Student: The target is Flagellar assembly protein H, with this sequence: MEEGLKKGFEKGIENGIEKGIEKGIQKGIEKGIEEGLEKKGKILLKSLVLHKYRIDDDWVETLSDQQIDEAVINVLECDTYEALKDKLKK

The starting minibinder is: MSEEDKKAFGKILKDMLIEYLSGPTEQLKELLKAAESPEKFYELLKKRGEKLGINPENFPKSEVERAAKMAKEEVERVLEEREKEES

Structure prediction before any mutation:
Amino acid sequence: MEEGLKKGFEKGIENGIEKGIEKGIQKGIEKGIEEGLEKKGKILLKSLVLHKYRIDDDWVETLSDQQIDEAVINVLECDTYEALKDKLKK
Amino acid sequence: MSEEDKKAFGKILKDMLIEYLSGPTEQLKELLKAAESPEKFYELLKKRGEKLGINPENFPKSEVERAAKMAKEEVERVLEEREKEES
């Protein structure tokens, strides 16, 4: 069920600044945009990981926004998924 | 490349890809065209970095080339998906 929530939110960003946010107050608009950008960052990274390493893994869902920034550049440099995860571990 | 430079590059690349891949198909095609050459892709990175206050002059050409290839592949997948949904 968490995957369905992720898909719905992704759809919401693509269409649906119209749907959820238009009904919300100004505060809801700002929060919805921030949450959508964080979720899109995870979706982007999952796509990169899948296509380079052929791994579809929930590890990406555990990352902070800062870790996603680091991961995006490290996908370019790391030849293996294990190397990528090791770089982000500290 | 320093750790600060890596974080800067990653932030620029992430921000740019999210915006383009989330945007209209015309914008994706612009990214695809820019990704055809490292020089054009670097110009996009520079423009995005100026918006973020980051100068990409310290980004090695090899990393820009890798990023351009990655962006091209991702854009192609998204365009293909959108075309199927429209038909």

Tutor: Every structure and binding outcome here is a computed prediction, not a measurement.

Student: Does Leu17Phe/Ala67Arg/Glu74Asp reduce the binder's affinity for the target?

Tutor: Yes, predicted affinity falls sharply. In the parent sequence, our best so far, binder Leu17 rests against target Leu44, Ala67 grazes target Leu76, and Glu74 hydrogen-bonds to target Ser47. The variant has no reliable placement, so the blame cannot be divided.

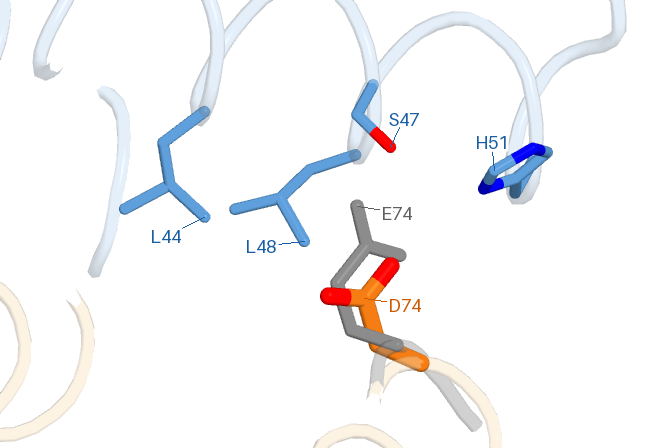
Glu74Asp overlaid on the parent pose, with the old side chain gray, the new one orange, and target Leu44, Ser47, Leu48 and His51 blue. These views use one predicted model apiece and draw its polar contacts as dashes; the text counts only contacts that most of the models share.

Student: Is Lys11Arg/Leu17Val/Glu74Arg an improvement or a regression?

Tutor: A large predicted regression, with no dependable docking. Arginine keeps the charge of binder Lys11 beside target Asp69, but reverses that of Glu74 beside target Ser47. The shorter valine may fail to reach target Leu44.

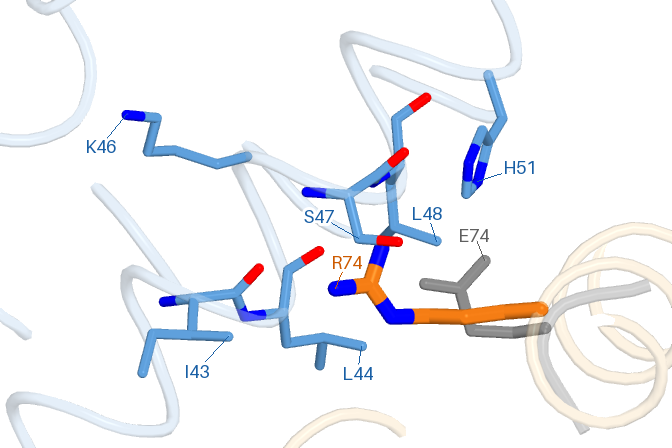
Glu74Arg overlaid on the parent pose, near target Ser47, Leu48 and His51.

Student: Would Lys7Thr/Lys14Glu/Leu17Trp make a stronger or weaker binder?

Tutor: Much weaker in the prediction, and no convincing complex emerges. Binder Lys7 and Lys14 form salt bridges with target Glu70 and Asp69, respectively. Removing both charges and facing that acidic patch with glutamate plausibly hurts, as might the bulky tryptophan.

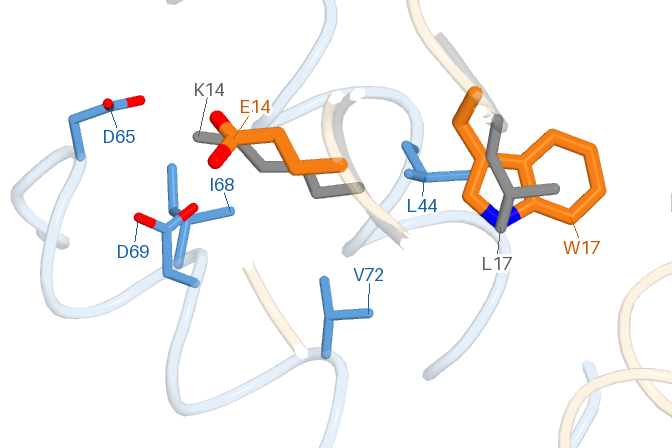
Lys14Glu/Leu17Trp overlaid on the parent pose, near target Leu44, Asp69 and Val72.

Student: Tighter or looser binding after Glu63Tyr/Arg66Ala/Glu74Arg?

Tutor: Neither, really, as modelled. Binder Tyr63 replaces a like-charge pairing with a hydrogen bond to target Glu77, Ala66 still touches target Leu76, and Arg74 hydrogen-bonds to target Ser47 and His51. These attractive contacts bring no clear gain, so the parent sequence stays.

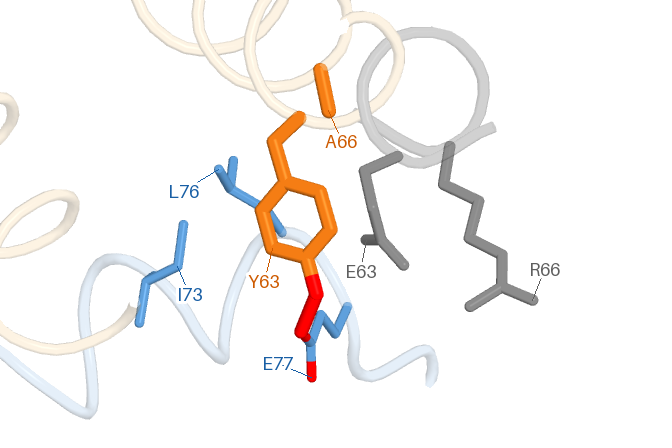
Glu63Tyr/Arg66Ala beside target Ile73, Leu76 and Glu77.

Student: Is Lys6Arg/Ala67Gly likely to harm binding?

Tutor: No, it is predicted to be neutral and is not kept. Binder Arg6 preserves lysine's packing on target Ile73 and salt bridge to target Glu77, adding a hydrogen bond to target Asn74. Binder Gly67, like alanine, only brushes target Leu76.

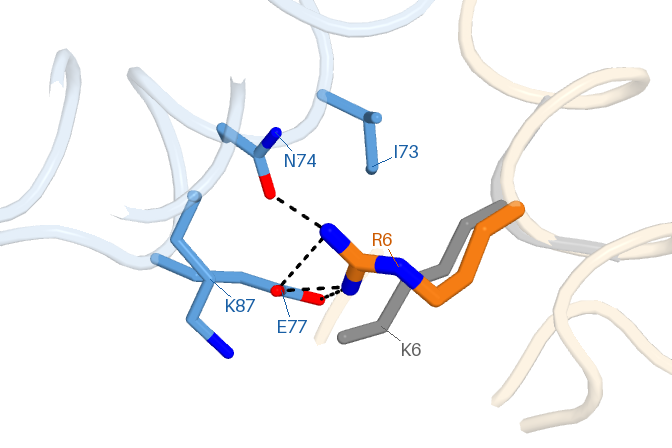
Lys6Arg with target Ile73, Asn74, Glu77 and Lys87.

Student: Does Leu13Val/Glu63Ala/Arg66Glu reduce affinity?

Tutor: Yes, computed affinity drops steeply, leaving no trustworthy pose. In the parent sequence, Leu13 meets target Val72 and Arg66 meets target Leu76. Shortening leucine may loosen that hydrophobic fit, and although binder Ala63 removes an acid near target Glu77, binder Glu66 introduces another nearby.

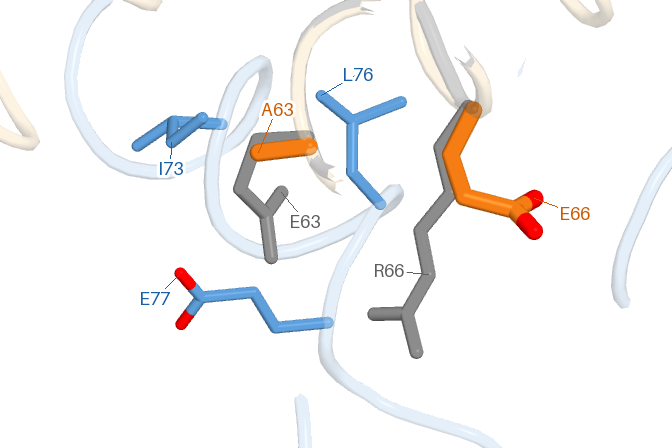
Glu63Ala/Arg66Glu overlaid on the parent pose, near target Ile73, Leu76 and Glu77.

Student: Is Lys7Arg/Phe9Met an improvement or a regression?

Tutor: A predicted improvement, and it becomes the parent sequence. Binder Arg7 keeps the salt bridge to target Glu70, while Met9 takes over phenylalanine's packing against target Ile73. Flexible methionine may fit better, but such similar contacts explain little, and neither change is tested alone.

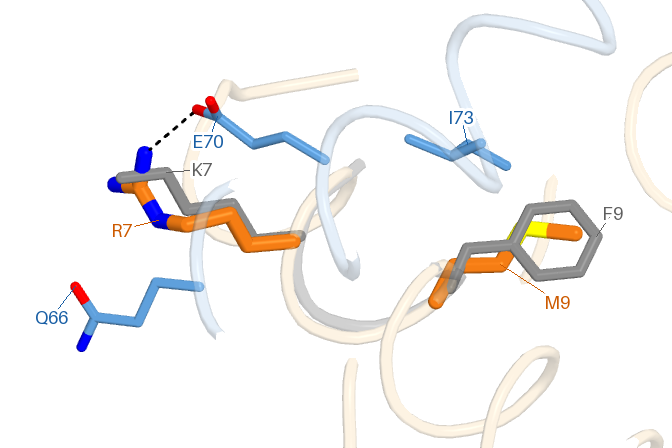
Lys7Arg/Phe9Met with target Gln66, Glu70 and Ile73.

Student: Would Glu3Tyr/Lys14Trp/Ile18Trp give a stronger or weaker binder?

Tutor: Far weaker, by prediction, with its placement unresolved. Tyrosine removes an acid near target Glu70, but replacing binder Lys14 forfeits salt bridges to target Asp65 and Asp69. Tryptophan may also crowd the spot where binder Ile18 meets target Lys40 and Leu44.

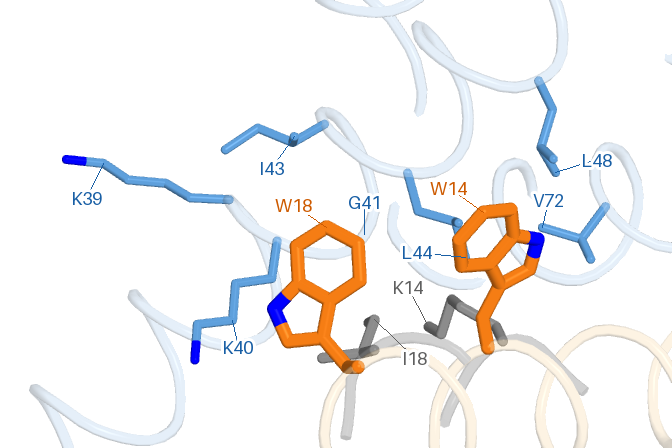
Lys14Trp/Ile18Trp overlaid on the parent pose, near target Lys40, Leu44 and Val72.

Student: Tighter or looser after Arg7Asn/Ile18Met/Arg66His?

Tutor: Much looser, as computed. Binder Met18 keeps isoleucine's partners and also reaches target Leu37 and Gly41, while His66 stays against target Leu76. Neutral Asn7, however, loses the binder's salt bridge to target Glu70. That loss is a plausible cause, though methionine's wider reach need not mean a better fit.

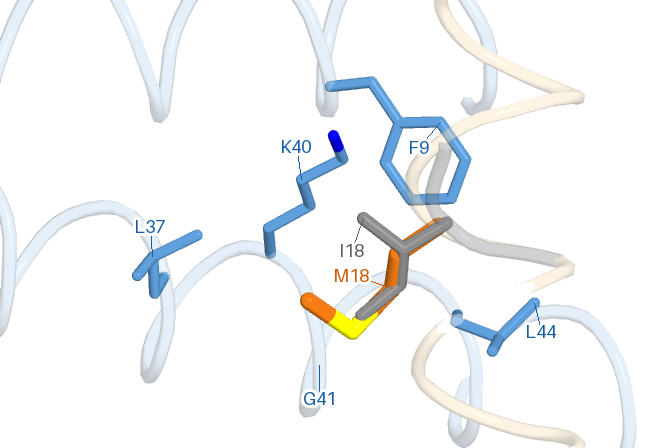
Ile18Met near target Leu37, Lys40, Gly41 and Leu44, with the old binder overlaid on the new pose.

Student: Is Lys6Trp/Leu17Ile/Ile18Asn likely to be harmful?

Tutor: Yes, the predicted harm is severe, and no credible binding arrangement appears. Binder Trp6 cannot form lysine's salt bridge to target Glu77. Binder Ile17 and Asn18 alter the shape and polarity of the surface that covers target Leu44, which may spoil its packing.

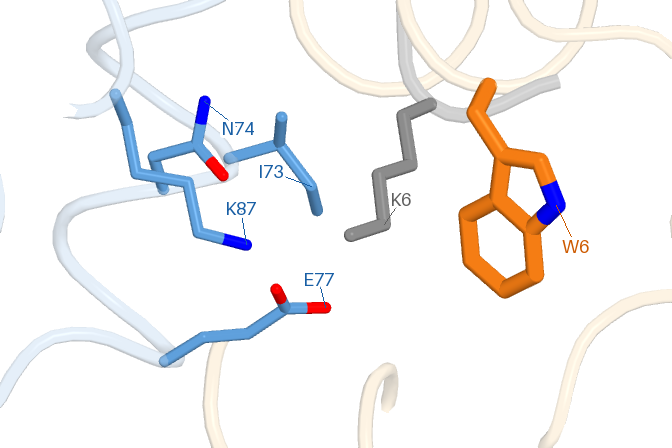
Lys6Trp overlaid on the parent pose, near target Ile73, Asn74, Glu77 and Lys87.

Student: Does Lys11Arg/Lys29Arg reduce affinity?

Tutor: No, predicted affinity seems steady, and the parent sequence stands. Binder Arg11 lies against target Asp69 as lysine does, and binder position 29 has no lasting target contact either way. Since Glu74Arg also appears in a neutral variant, Leu17Val becomes the main suspect in the second step.

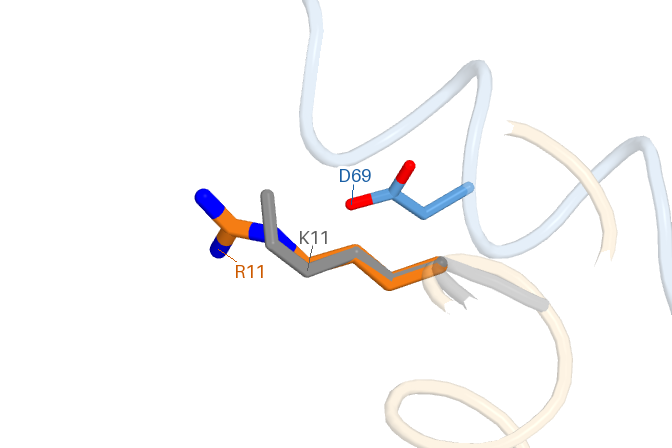
Lys11Arg beside target Asp69, with the old binder overlaid on the new pose.

Student: Is Gly10Ser/Glu63Asp an improvement or a regression?

Tutor: A regression in predicted binding. Binder Gly10 only skims target Asp69, Val72 and Ile73, whereas serine hydrogen-bonds to the backbone there. Binder Asp63 remains an acid near target Glu77, and Lys14 loses its bridge to target Asp65. Perhaps even serine crowds these closely approaching helices, though this step does not isolate it.

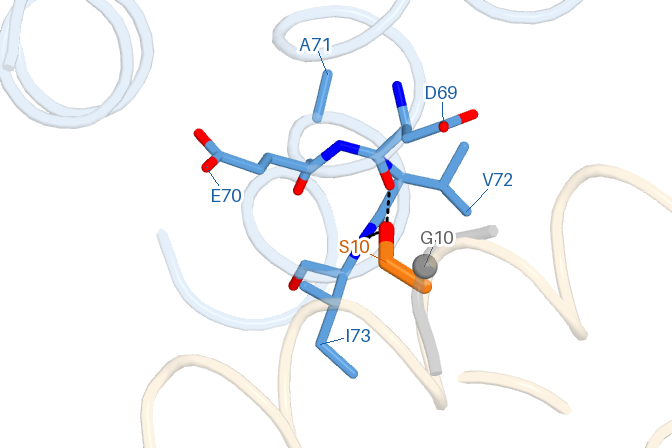
Gly10Ser against target Asp69, Glu70, Val72 and Ile73.

Student: Would Leu13Val/Ile18Phe make the binder stronger or weaker?

Tutor: It is expected to be far weaker, and cannot be positioned with confidence. Valine shortens the side chain facing target Val72, while phenylalanine enlarges the one facing target Lys40 and Leu44. Both remain hydrophobic, which suggests that shape matters too.

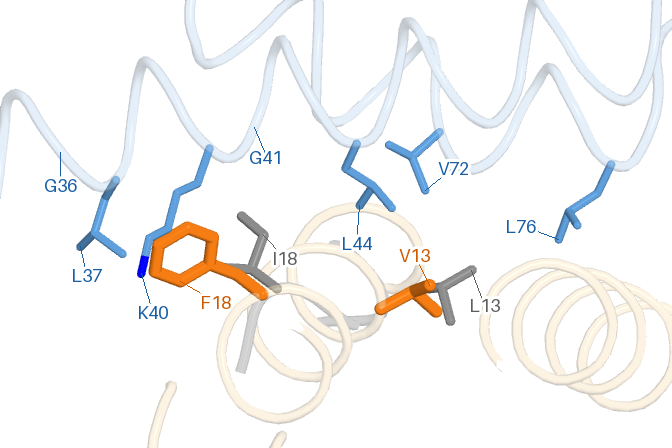
Leu13Val/Ile18Phe overlaid on the parent pose, near target Lys40, Leu44, Val72 and Leu76.

Student: Tighter or looser after Glu3Lys/Leu45Met/Glu74Met?

Tutor: Tighter, as modelled, and this becomes the parent sequence. Binder Lys3 replaces an acid near target Glu70 and packs against that residue. Binder Met74 gives up a hydrogen bond to lie across target Ser47, Leu48 and His51, while binder position 45 still makes no steady contact.

The pose also shifts: binder Lys6 gains a hydrogen bond to target Asn74 and Met70 reaches target Lys52, while Lys14 leaves target Asp65 and Val72. Reduced repulsion and broader nonpolar packing may both contribute.

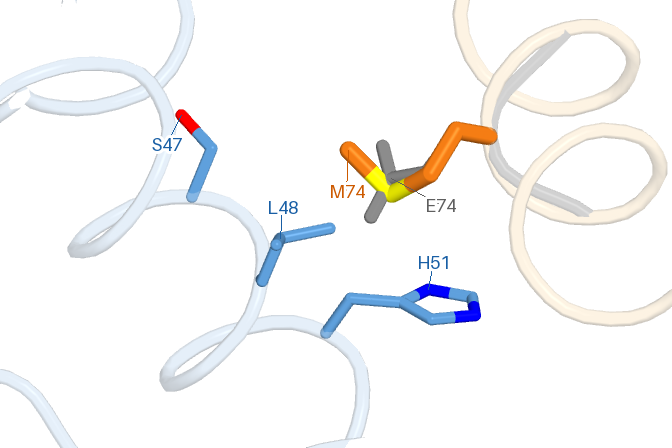
Glu74Met with target Ser47, Leu48 and His51, the old binder overlaid on the new pose.

Student: Is Glu63Leu/Arg77Lys likely to harm binding?

Tutor: No, the prediction is neutral, so it is not carried forward. Binder Leu63 touches target Glu77 without glutamate's like charge, and Arg66 gains a hydrogen bond to the backbone of target Leu76. Binder Lys77 loses arginine's glancing contact with target His51, which apparently matters little.

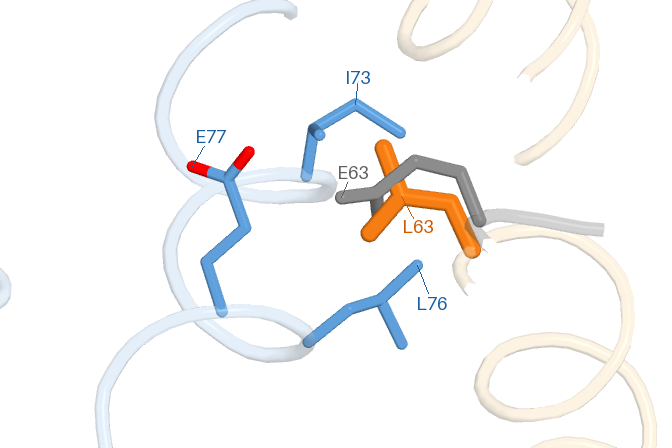
Glu63Leu beside target Ile73, Leu76 and Glu77.

Student: Does Asp15Thr/Ser22Thr/Glu63Leu reduce affinity?

Tutor: No, computed affinity holds level, and the parent sequence remains. Binder Leu63 again meets target Glu77, and Thr15, like aspartate, has no stable partner on the target. In a shifted pose, binder Thr22 newly reaches target Phe9 and Ile13, but Lys3 leaves target Glu70. The gains and losses may cancel.

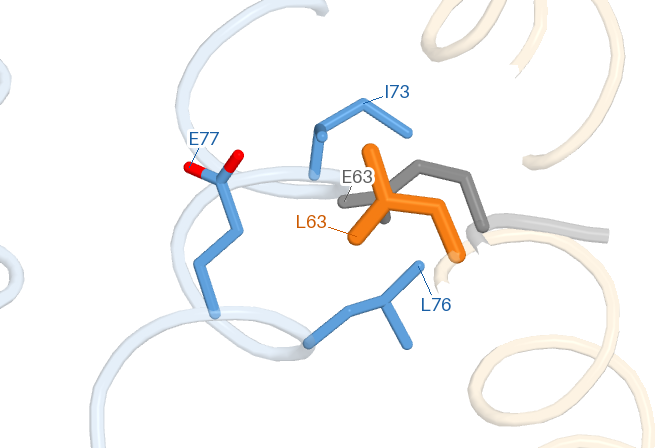
Glu63Leu with target Ile73, Leu76 and Glu77 nearby.

Student: Which design is best overall?

Tutor: The one carrying Glu3Lys/Lys7Arg/Phe9Met/Leu45Met/Glu74Met. It is predicted to bind far better than the start, with a confidently modelled interface. Its sequence is: MSKEDKRAMGKILKDMLIEYLSGPTEQLKELLKAAESPEKFYELMKKRGEKLGINPENFPKSEVERAAKMAKEMVERVLEEREKEES

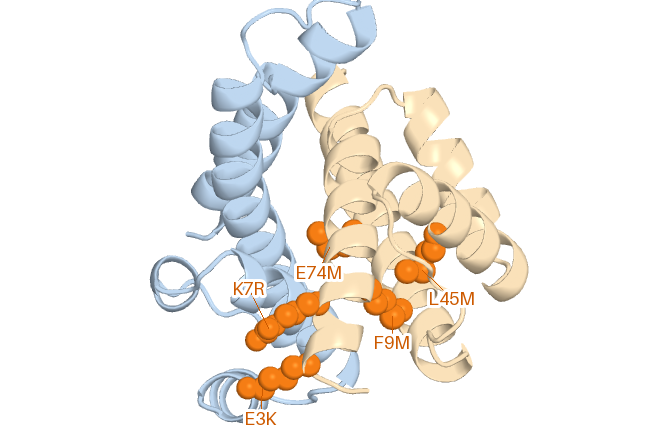
The whole final complex, with the target pale blue, the binder pale orange, and side chains that differ from the start as orange spheres.

Student: What does this target want from a binder?

Tutor: The predictions favor positive side chains on the binder's first helix, at positions 3, 6, 7 and 14, facing target Asp69, Glu70 and Glu77. Alongside them they favor a closely fitted hydrophobic strip: binder Met9 on target Ile73, Leu13 on target Val72, and Leu17 and Ile18 on target Leu44, probably with glycine at binder position 10.

On the binder's fourth helix, they favor the long, nonpolar Met70 and Met74 over target Leu48 and His51, with binder Arg66 and Met70 covering target Leu76. Binder position 63 accepts tyrosine or leucine, without evident benefit.

They argue against placing acids opposite the target's acidic patch, giving up the salt bridges of binder positions 6, 7 and 14, or reshaping binder Leu13, Leu17 and Ile18. Every variant altering one of those hydrophobic residues fares far worse, although each carries other changes too.